# Shaping an antibody against Pdzd8

An arginine stands partway along a helix of Drosophila melanogaster PDZ domain-containing protein 8 (Pdzd8), where a stretch of polar and greasy side chains gives way to a cluster of positive charges. Pdzd8 is the target here, and the binder is an antibody Fv. Every structure and binding change below comes from computation, not from experiment.

Target sequence: HQESLRRASALVSLNFVMQFLFHEFKNSNRVRKWFYRKLSIELDELISKTTTGKLLDKLTIKELELGDQFPDVKSLSVHNVELDKDEQRIENLDLLLDINYVGNFTTSIDADMVLGKKGSITLRVKQLSGMARLQFTRKPYTHWSISFLGDPELILDIESKYQGRQMQSNITNLISNQIRKAVRRKHTLPNYKLRYKP

Starting antibody: VH: QVQLVQSGAEVKKPGASVKVSCKASGGTFSSYTIHWVRQAPGQGLEWIGYIIPLFGITGYNQKFKNRVTMTRDTSTSTAYMELSRLRSEDTAVYYCARGSYTSSGYEYFDYWGQGTTLTVSS VL: DIQMTQSPSSLSASVGDRVTITCKASQSVSYSGDSYMNWYQQKPGKAPKLLIYAASSLQSGVPSRFSGSGSGTDFTLTISPVQAEDFATYYCQQSYSDPYTFGAGTKLELK

Predicted structure:
Amino acid sequence: HQESLRRASALVSLNFVMQFLFHEFKNSNRVRKWFYRKLSIELDELISKTTTGKLLDKLTIKELELGDQFPDVKSLSVHNVELDKDEQRIENLDLLLDINYVGNFTTSIDADMVLGKKGSITLRVKQLSGMARLQFTRKPYTHWSISFLGDPELILDIESKYQGRQMQSNITNLISNQIRKAVRRKHTLPNYKLRYKP
Amino acid sequence: QVQLVQSGAEVKKPGASVKVSCKASGGTFSSYTIHWVRQAPGQGLEWIGYIIPLFGITGYNQKFKNRVTMTRDTSTSTAYMELSRLRSEDTAVYYCARGSYTSSGYEYFDYWGQGTTLTVSS
Amino acid sequence: DIQMTQSPSSLSASVGDRVTITCKASQSVSYSGDSYMNWYQQKPGKAPKLLIYAASSLQSGVPSRFSGSGSGTDFTLTISPVQAEDFATYYCQQSYSDPYTFGAGTKLELK
């Protein structure tokens, strides 16, 4: 009972510190460059996997806004700790986090197509929530990784245009579905494969 | 109203290729996904893949990835599926189907073509 | 790949009967309260016809004697009362993840 109250107070303090750091660094060129790089890699992978990639000349990230909130941590627990042979250093550390994000991360992507055709997508993340595993490991090399234990709750606001005109809702729904499928494939166990290293 | 009309039956020898067409009428073609599904004699349904006509984006079942090519011609509202290096086990009825999405993001096949029978025999 | 197991594989019924067909997915096909499960009817020599989408939503033009229910991994198609035109094969299909997969089918036959 008293332990639960102390943990709740610690979480409030943690969330306050994280929100403060987020607002201090969200406009940092280094942080924004990191997000541009990660998004560009995902876009390049998308293009290289389609046989229609020759219809696309160029994808350009026109806008990247990190939003107004850092993810809120509703619970945090240590799932697993492993030490090295000498029991001096942490070899593995697994954390379980219940997170809720409502920060309105926004990106706009323009597509230059063959024959001078143009498309654009503006994506805003309204909600991303779920139980996540945050892992530190030294093998095969020192890094952190993050994944969701089950499919996260993901609410997206999508606007899409073709030749300057808003696309039909069926196309916008299709794009939303593809994004949800990509999150399930790449960021949710058991399909977790991504490792994040600065 | 919405109709998908497929090309006629084909008889092919092993090792050949076949190209099946699916012409849409009575609705918007480019804003809907076109899926291909086959059914071997006396068997169930097997998903082959899709094309999104507006962008020409395709996705293939890994089983067929090296042998199937899906294309479209938006000016004629027609989707195509080409299957190469045919084998006797490719004998089946091949269907095209229109994929529709809801605002919640789930897809269903609301209209189907009549089917194209492919026979692969020596 | 998500495997779809339908039961029974065949079923005999009389006109007027209540028929229940089940479909079990090898993993959940539900997300945020939505179920990515569709049901199709196929008569011999004909293309499949959509009956139910999103587990329980009735397609336009489909009689109300067809109903669907379930979530997660377990889904049910119910026909009540069975009519003469309902003797056909029924397939469930998930649209949750690629590749999309179908059940093996349930053949409904006149008793």

Antibody residues carry H: for the heavy chain or L: for the light chain, and unprefixed residues belong to the target. Numbering is sequential along each chain. Each variant is built on the current lead and compared with it.

1. Q: What is the expected binding outcome of L:Ser30→Arg? This CDR-L1 serine has no known contacts, because the starting antibody cannot be placed reliably on the target. A: Predicted binding improves greatly, and the variant becomes the current lead. The arginine lies against Asp151 and forms a salt bridge with it. A long, positive side chain plausibly anchors the antibody to this acidic loop residue in a way serine cannot.

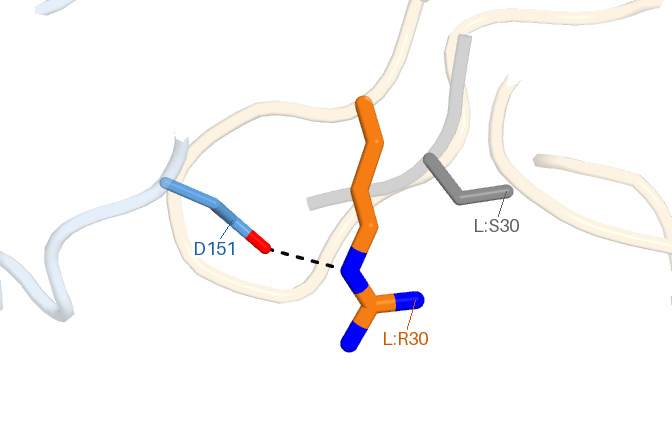
L:Ser30→Arg beside Asp151, with the old side chain gray, the new one orange and the target residue blue. Dashes in these pictures mark polar contacts in a single prediction; some don't hold up in repeat predictions, and the text doesn't count them.

2. Q: How does H:Phe55→Trp bind compared with the current lead, whose CDR-H2 phenylalanine only grazes the target's Leu55? A: It is predicted to bind more weakly and is dropped. Tryptophan reaches Leu55, Ile171 and Ile175, and new hydrogen bonds appear elsewhere, but L:Arg30 loses its salt bridge to Asp151. The bigger ring may shift the antibody at the expense of that anchor.

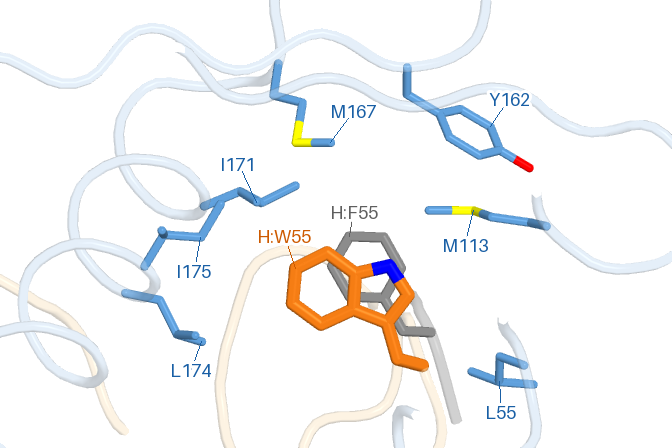
H:Phe55→Trp among target residues including Leu55, Ile171 and Ile175.

3. Q: Keep, cut or indifferent on H:Gly59→Asn + L:Tyr31→Phe + L:Ser97→Asp? The glycine and serine have no stable partners, while the tyrosine touches Pro152, Arg184 and Thr188, hydrogen bonding to the last. A: Keep; predicted binding improves, and all three carry forward. L:Phe31 nestles among Pro152, Leu154, Arg180, Val183 and Arg184. L:Asp97, in CDR-L3, pairs with Arg185 and hydrogen bonds to Asn191, and H:Asn59, in CDR-H2, brushes Lys49. The salt bridge from L:Asp34 to Arg180 is lost. A ring without a hydroxyl may suit this pocket of nonpolar side chains and arginine stems, but no single mutation can be credited.

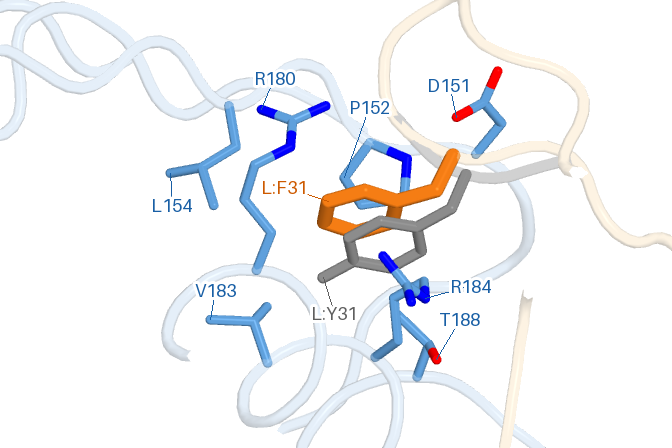
L:Tyr31→Phe with target residues including Pro152, Leu154, Arg180, Val183 and Arg184.

4. Q: What should we expect from H:Thr33→Val + H:Thr58→Pro? H:Thr33, in CDR-H1, just reaches Leu174, while H:Thr58, in CDR-H2, hydrogen bonds to the Lys49 backbone and rests on Thr51. A: Predicted binding is about the same, so the current lead stays. Valine settles against Leu174, while proline, lacking both a hydroxyl and a backbone NH, holds no lasting contact. The gain and the loss may cancel.

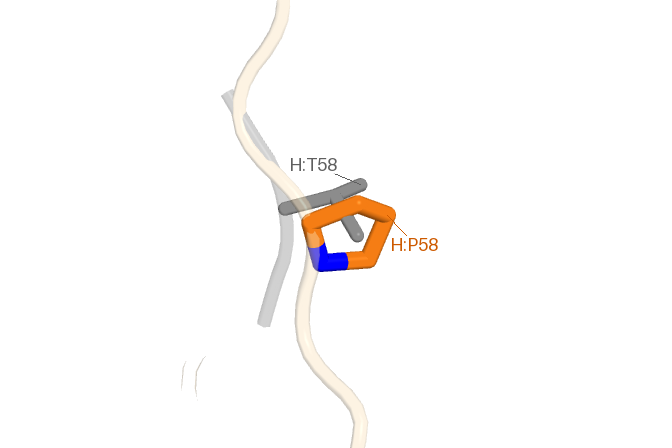
H:Thr58→Pro, with the old antibody laid onto the new pose and no target residue near enough to draw.

5. Q: How does H:Phe55→Trp + H:Ile57→Phe + H:Thr58→Pro compare with the current lead? There, these CDR-H2 residues touch Met113, Leu46, and Lys49 with Thr51, respectively. A: It is modelled to bind about as well and is not kept. Tryptophan meets Met113, Tyr162, Met167, Ile171 and Ile175, phenylalanine meets Thr52, Leu55, Leu56 and Met113, and the proline backbone hydrogen bonds to Thr52. Losing the bonds to Lys49 may offset the broader hydrophobic contact.

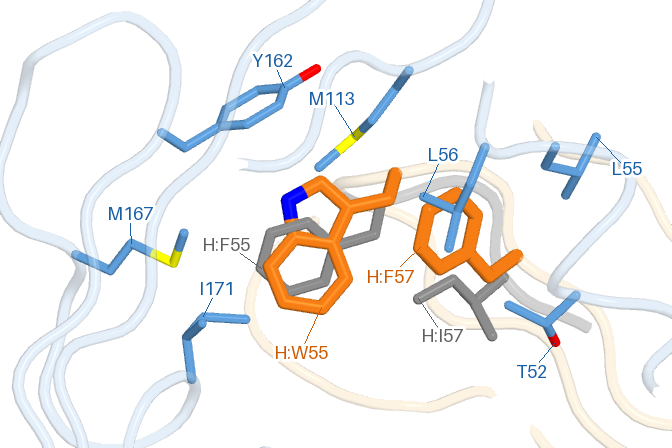
H:Phe55→Trp + H:Ile57→Phe near Leu55, Met113, Tyr162 and Ile171, with the old antibody laid onto the new pose.

6. Q: Keep, cut or indifferent on H:Gly27→Tyr + H:Thr33→Val + H:Thr58→Pro? The CDR-H1 glycine has no regular partner, H:Thr33 skims Leu174, and H:Thr58 holds Lys49 and Thr51. A: Indifferent; computed binding is flat, and nothing carries forward. Tyrosine finds no partner either, valine again rests on Leu174, and proline only brushes Thr51, Thr52 and Leu55. Judging by variant 4, the tyrosine adds little here.

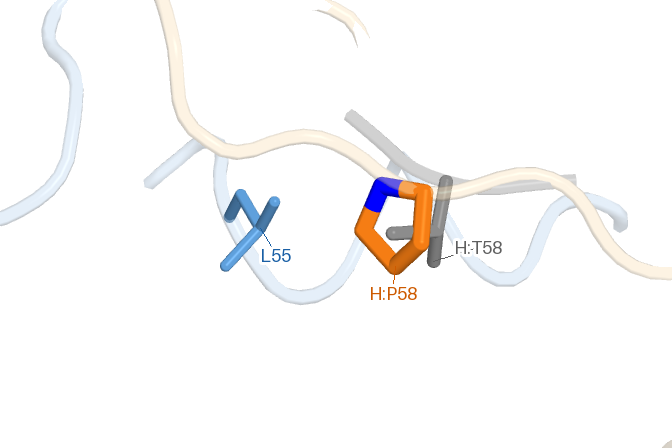
H:Thr58→Pro near Leu55, with the old antibody laid onto the new pose.

7. Q: What is the expected outcome of H:Thr33→Val + H:Lys65→Glu? The threonine lightly touches Leu174, and the framework lysine has no stable target contact. A: Predicted binding hardly changes, and the current lead stands. Valine sits against Leu174, while glutamate stays out of the interface. Even without the proline, valine brings no evident gain, perhaps because L:Tyr36 loses its hydrogen bond to Arg184, as it also does in variants 4 and 6.

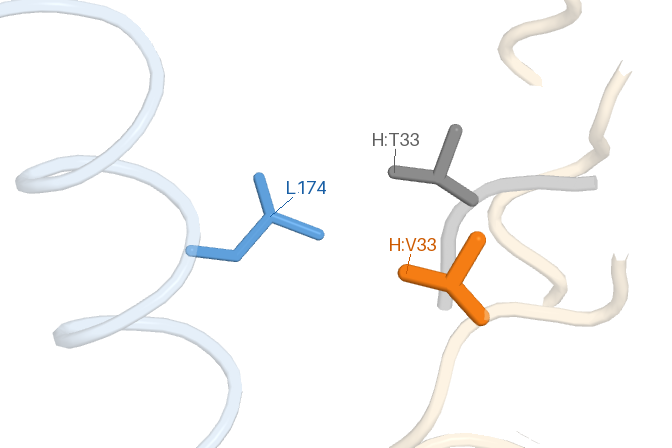
H:Thr33→Val beside Leu174.

8. Q: How does H:Ser104→Trp bind relative to the current lead, where this CDR-H3 serine grazes Ser176 and Arg180? A: It is predicted to bind about equally, so serine stays. Despite its size, tryptophan makes the same glancing contacts, which suggests there is no pocket here for it to fill.

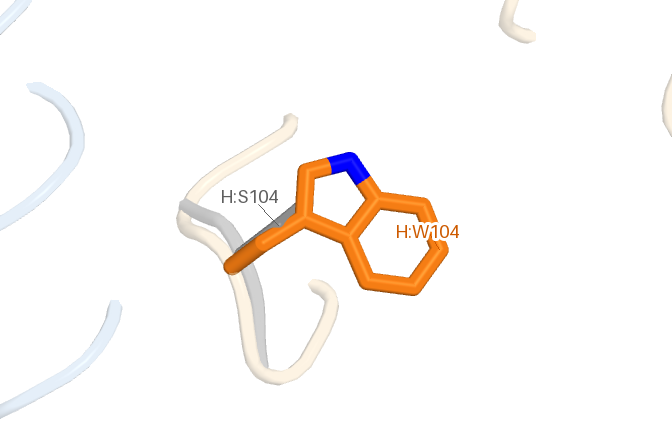
H:Ser104→Trp, with no target residue near enough to draw.

9. Q: What is the call on H:Gly27→Tyr + H:Phe55→Trp + H:Ile57→Val: keep, cut or indifferent? The glycine has no steady partner, the phenylalanine leans on Met113, and the isoleucine on Leu46. A: Keep; predicted binding improves slightly, and all three join the current lead. Tryptophan lies against Leu55, Tyr162, Met167 and Ile171, and valine against Thr52 and Leu55, while tyrosine remains unengaged. The CDR-H3 backbone gains hydrogen bonds to Asn173 and Arg180. Given variants 2 and 5, tryptophan's value seems to depend on its surroundings. A smaller neighbour may help accommodate it, though nothing isolates that effect.

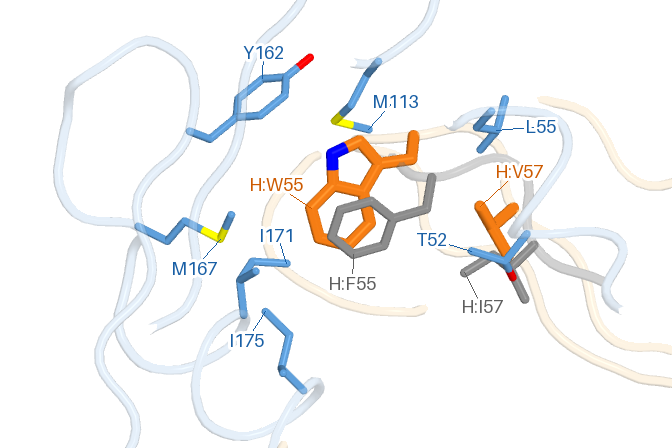
H:Phe55→Trp + H:Ile57→Val with target residues including Thr52, Leu55, Tyr162, Met167 and Ile171.

10. Q: What should we expect from H:Thr58→Pro + H:Gly99→Ala + L:Ala54→Asp? H:Gly99, in CDR-H3, skims Asn170, and neither H:Thr58 nor CDR-L2's L:Ala54 engages the target consistently in the current lead. A: Modelled binding is essentially unchanged, and none is kept. Proline grazes Thr51, alanine grazes Asn170, and aspartate finds no partner. These side chains probably touch too little to matter.

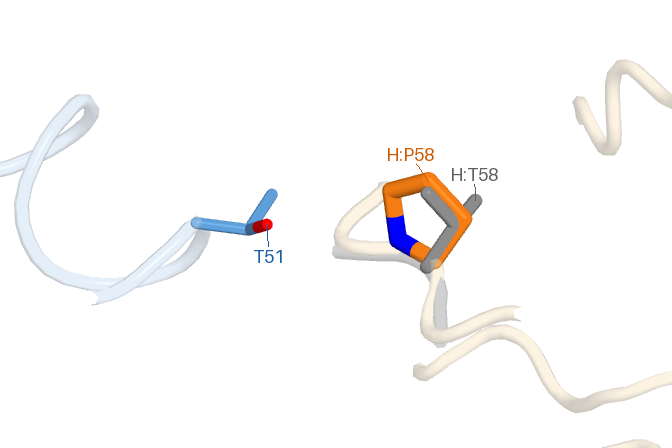
H:Thr58→Pro beside Thr51.

11. Q: How does H:Thr102→Glu + L:Asp97→Gln compare with the current lead? The CDR-H3 threonine hydrogen bonds through its backbone to Asn173, and the aspartate pairs with Arg185. A: It is predicted to bind about as tightly and is set aside. Glutamate preserves the backbone bond, while glutamine gives up the salt bridge. That bridge may be dispensable, although new CDR-H2 hydrogen bonds to Thr51 and Thr52 could mask its loss.

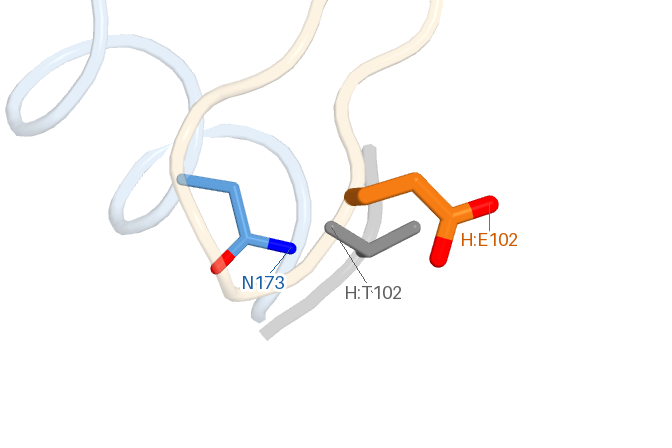
H:Thr102→Glu beside Asn173.

12. Q: Keep, cut or indifferent on H:Val57→Phe + H:Thr102→Asp + L:Ala54→Asp? The valine touches Thr52 and Leu55, the threonine backbone bonds to Asn173, and the alanine has no stable partner. A: Indifferent; predicted binding is flat, and the current lead remains. Phenylalanine adds Met113 to valine's contacts, and H:Asp102 retains the bond to Asn173. Because that bond uses the backbone, the side chain at H:102 is probably fairly free to vary.

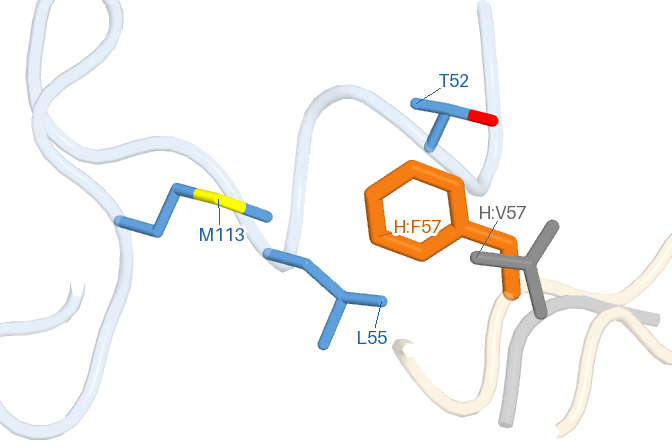
H:Val57→Phe with Thr52, Leu55 and Met113.

13. Q: What is the expected outcome of H:Leu54→Ile + H:Thr102→Asp? The CDR-H2 leucine rests on Tyr162 and Ile171, and the threonine backbone holds Asn173. A: Computed binding stays about level, so neither is adopted. Isoleucine keeps Tyr162 but not Ile171, and the Asn173 bond survives again. Gains elsewhere, including a salt bridge from L:Asp34 to Arg180, may balance the lost packing.

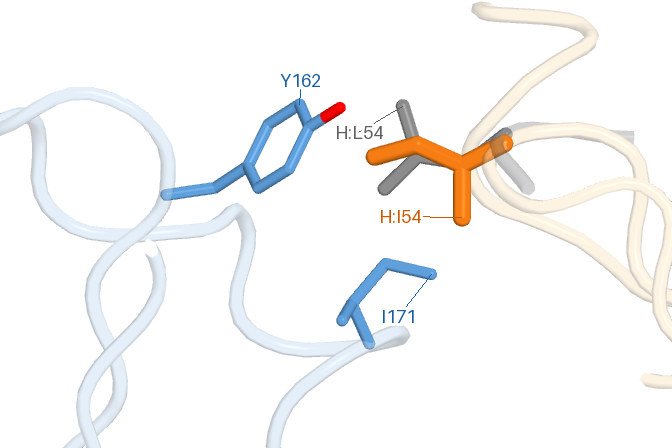
H:Leu54→Ile with Tyr162 and Ile171.

14. Q: How does H:Val57→Phe alone bind compared with the current lead, whose valine sits on Thr52 and Leu55? A: The prediction is that it probably binds more weakly, so valine stays. Phenylalanine touches the same residues, but H:Leu54 loses Tyr162, H:Ser31 loses Gln168, and H:Tyr101 loses its backbone bond to Asn173, though other contacts form. The extra bulk may disturb the fit, but not in every setting, since variants 5 and 12 tolerate it.

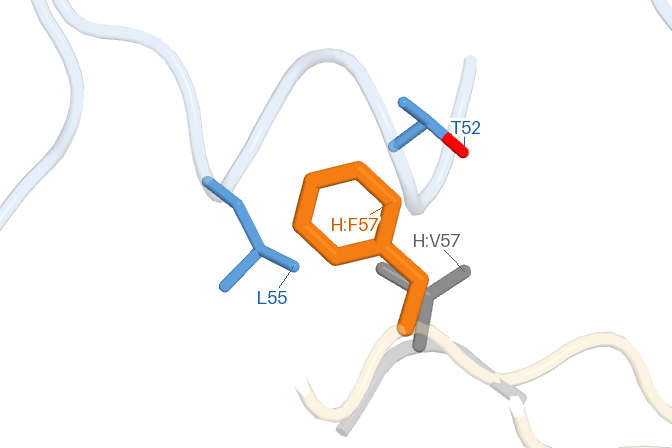
H:Val57→Phe with Thr52 and Leu55.

The best design overall is variant 9, which carries H:Gly27→Tyr + H:Phe55→Trp + H:Ile57→Val + H:Gly59→Asn + L:Ser30→Arg + L:Tyr31→Phe + L:Ser97→Asp. It is predicted to bind far better than the start, and its modelled interface is moderately confident.

Final antibody: VH: QVQLVQSGAEVKKPGASVKVSCKASGYTFSSYTIHWVRQAPGQGLEWIGYIIPLWGVTNYNQKFKNRVTMTRDTSTSTAYMELSRLRSEDTAVYYCARGSYTSSGYEYFDYWGQGTTLTVSS VL: DIQMTQSPSSLSASVGDRVTITCKASQSVRFSGDSYMNWYQQKPGKAPKLLIYAASSLQSGVPSRFSGSGSGTDFTLTISPVQAEDFATYYCQQSYDDPYTFGAGTKLELK

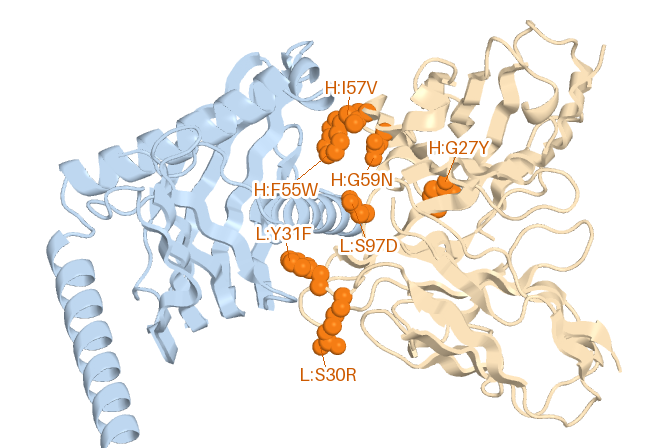
The whole final complex, with the target pale blue, the antibody pale orange and the side chains that differ from the start as orange spheres.

So what does Pdzd8 want from a binder? The predictions most clearly favor arginine at L:30, facing Asp151, the only improvement traced to a single mutation. Beside it, the favored design places a nonpolar ring at L:31, between Pro152, Leu154 and the helix bearing Arg180. Acidic side chains at L:97 and L:98 meet the basic patch of Lys181 and Arg185, though L:Asp97 appears replaceable.

On the heavy chain, the predictions favor a hydrophobic CDR-H2, with H:Ile52, H:Leu54, H:Trp55 and a compact H:Val57 covering Leu55, Tyr162, Met167, Ile171 and Leu174. CDR-H3 holds the helix through H:Tyr101 packing and backbone hydrogen bonds, and the side chain changes tried in that loop bring no evident gain. Neither do variants with valine at H:33 or proline at H:58. The thing to avoid is CDR-H2 bulk that costs contacts elsewhere: as single mutations, tryptophan at H:55 weakens predicted binding, and phenylalanine at H:57 probably does too.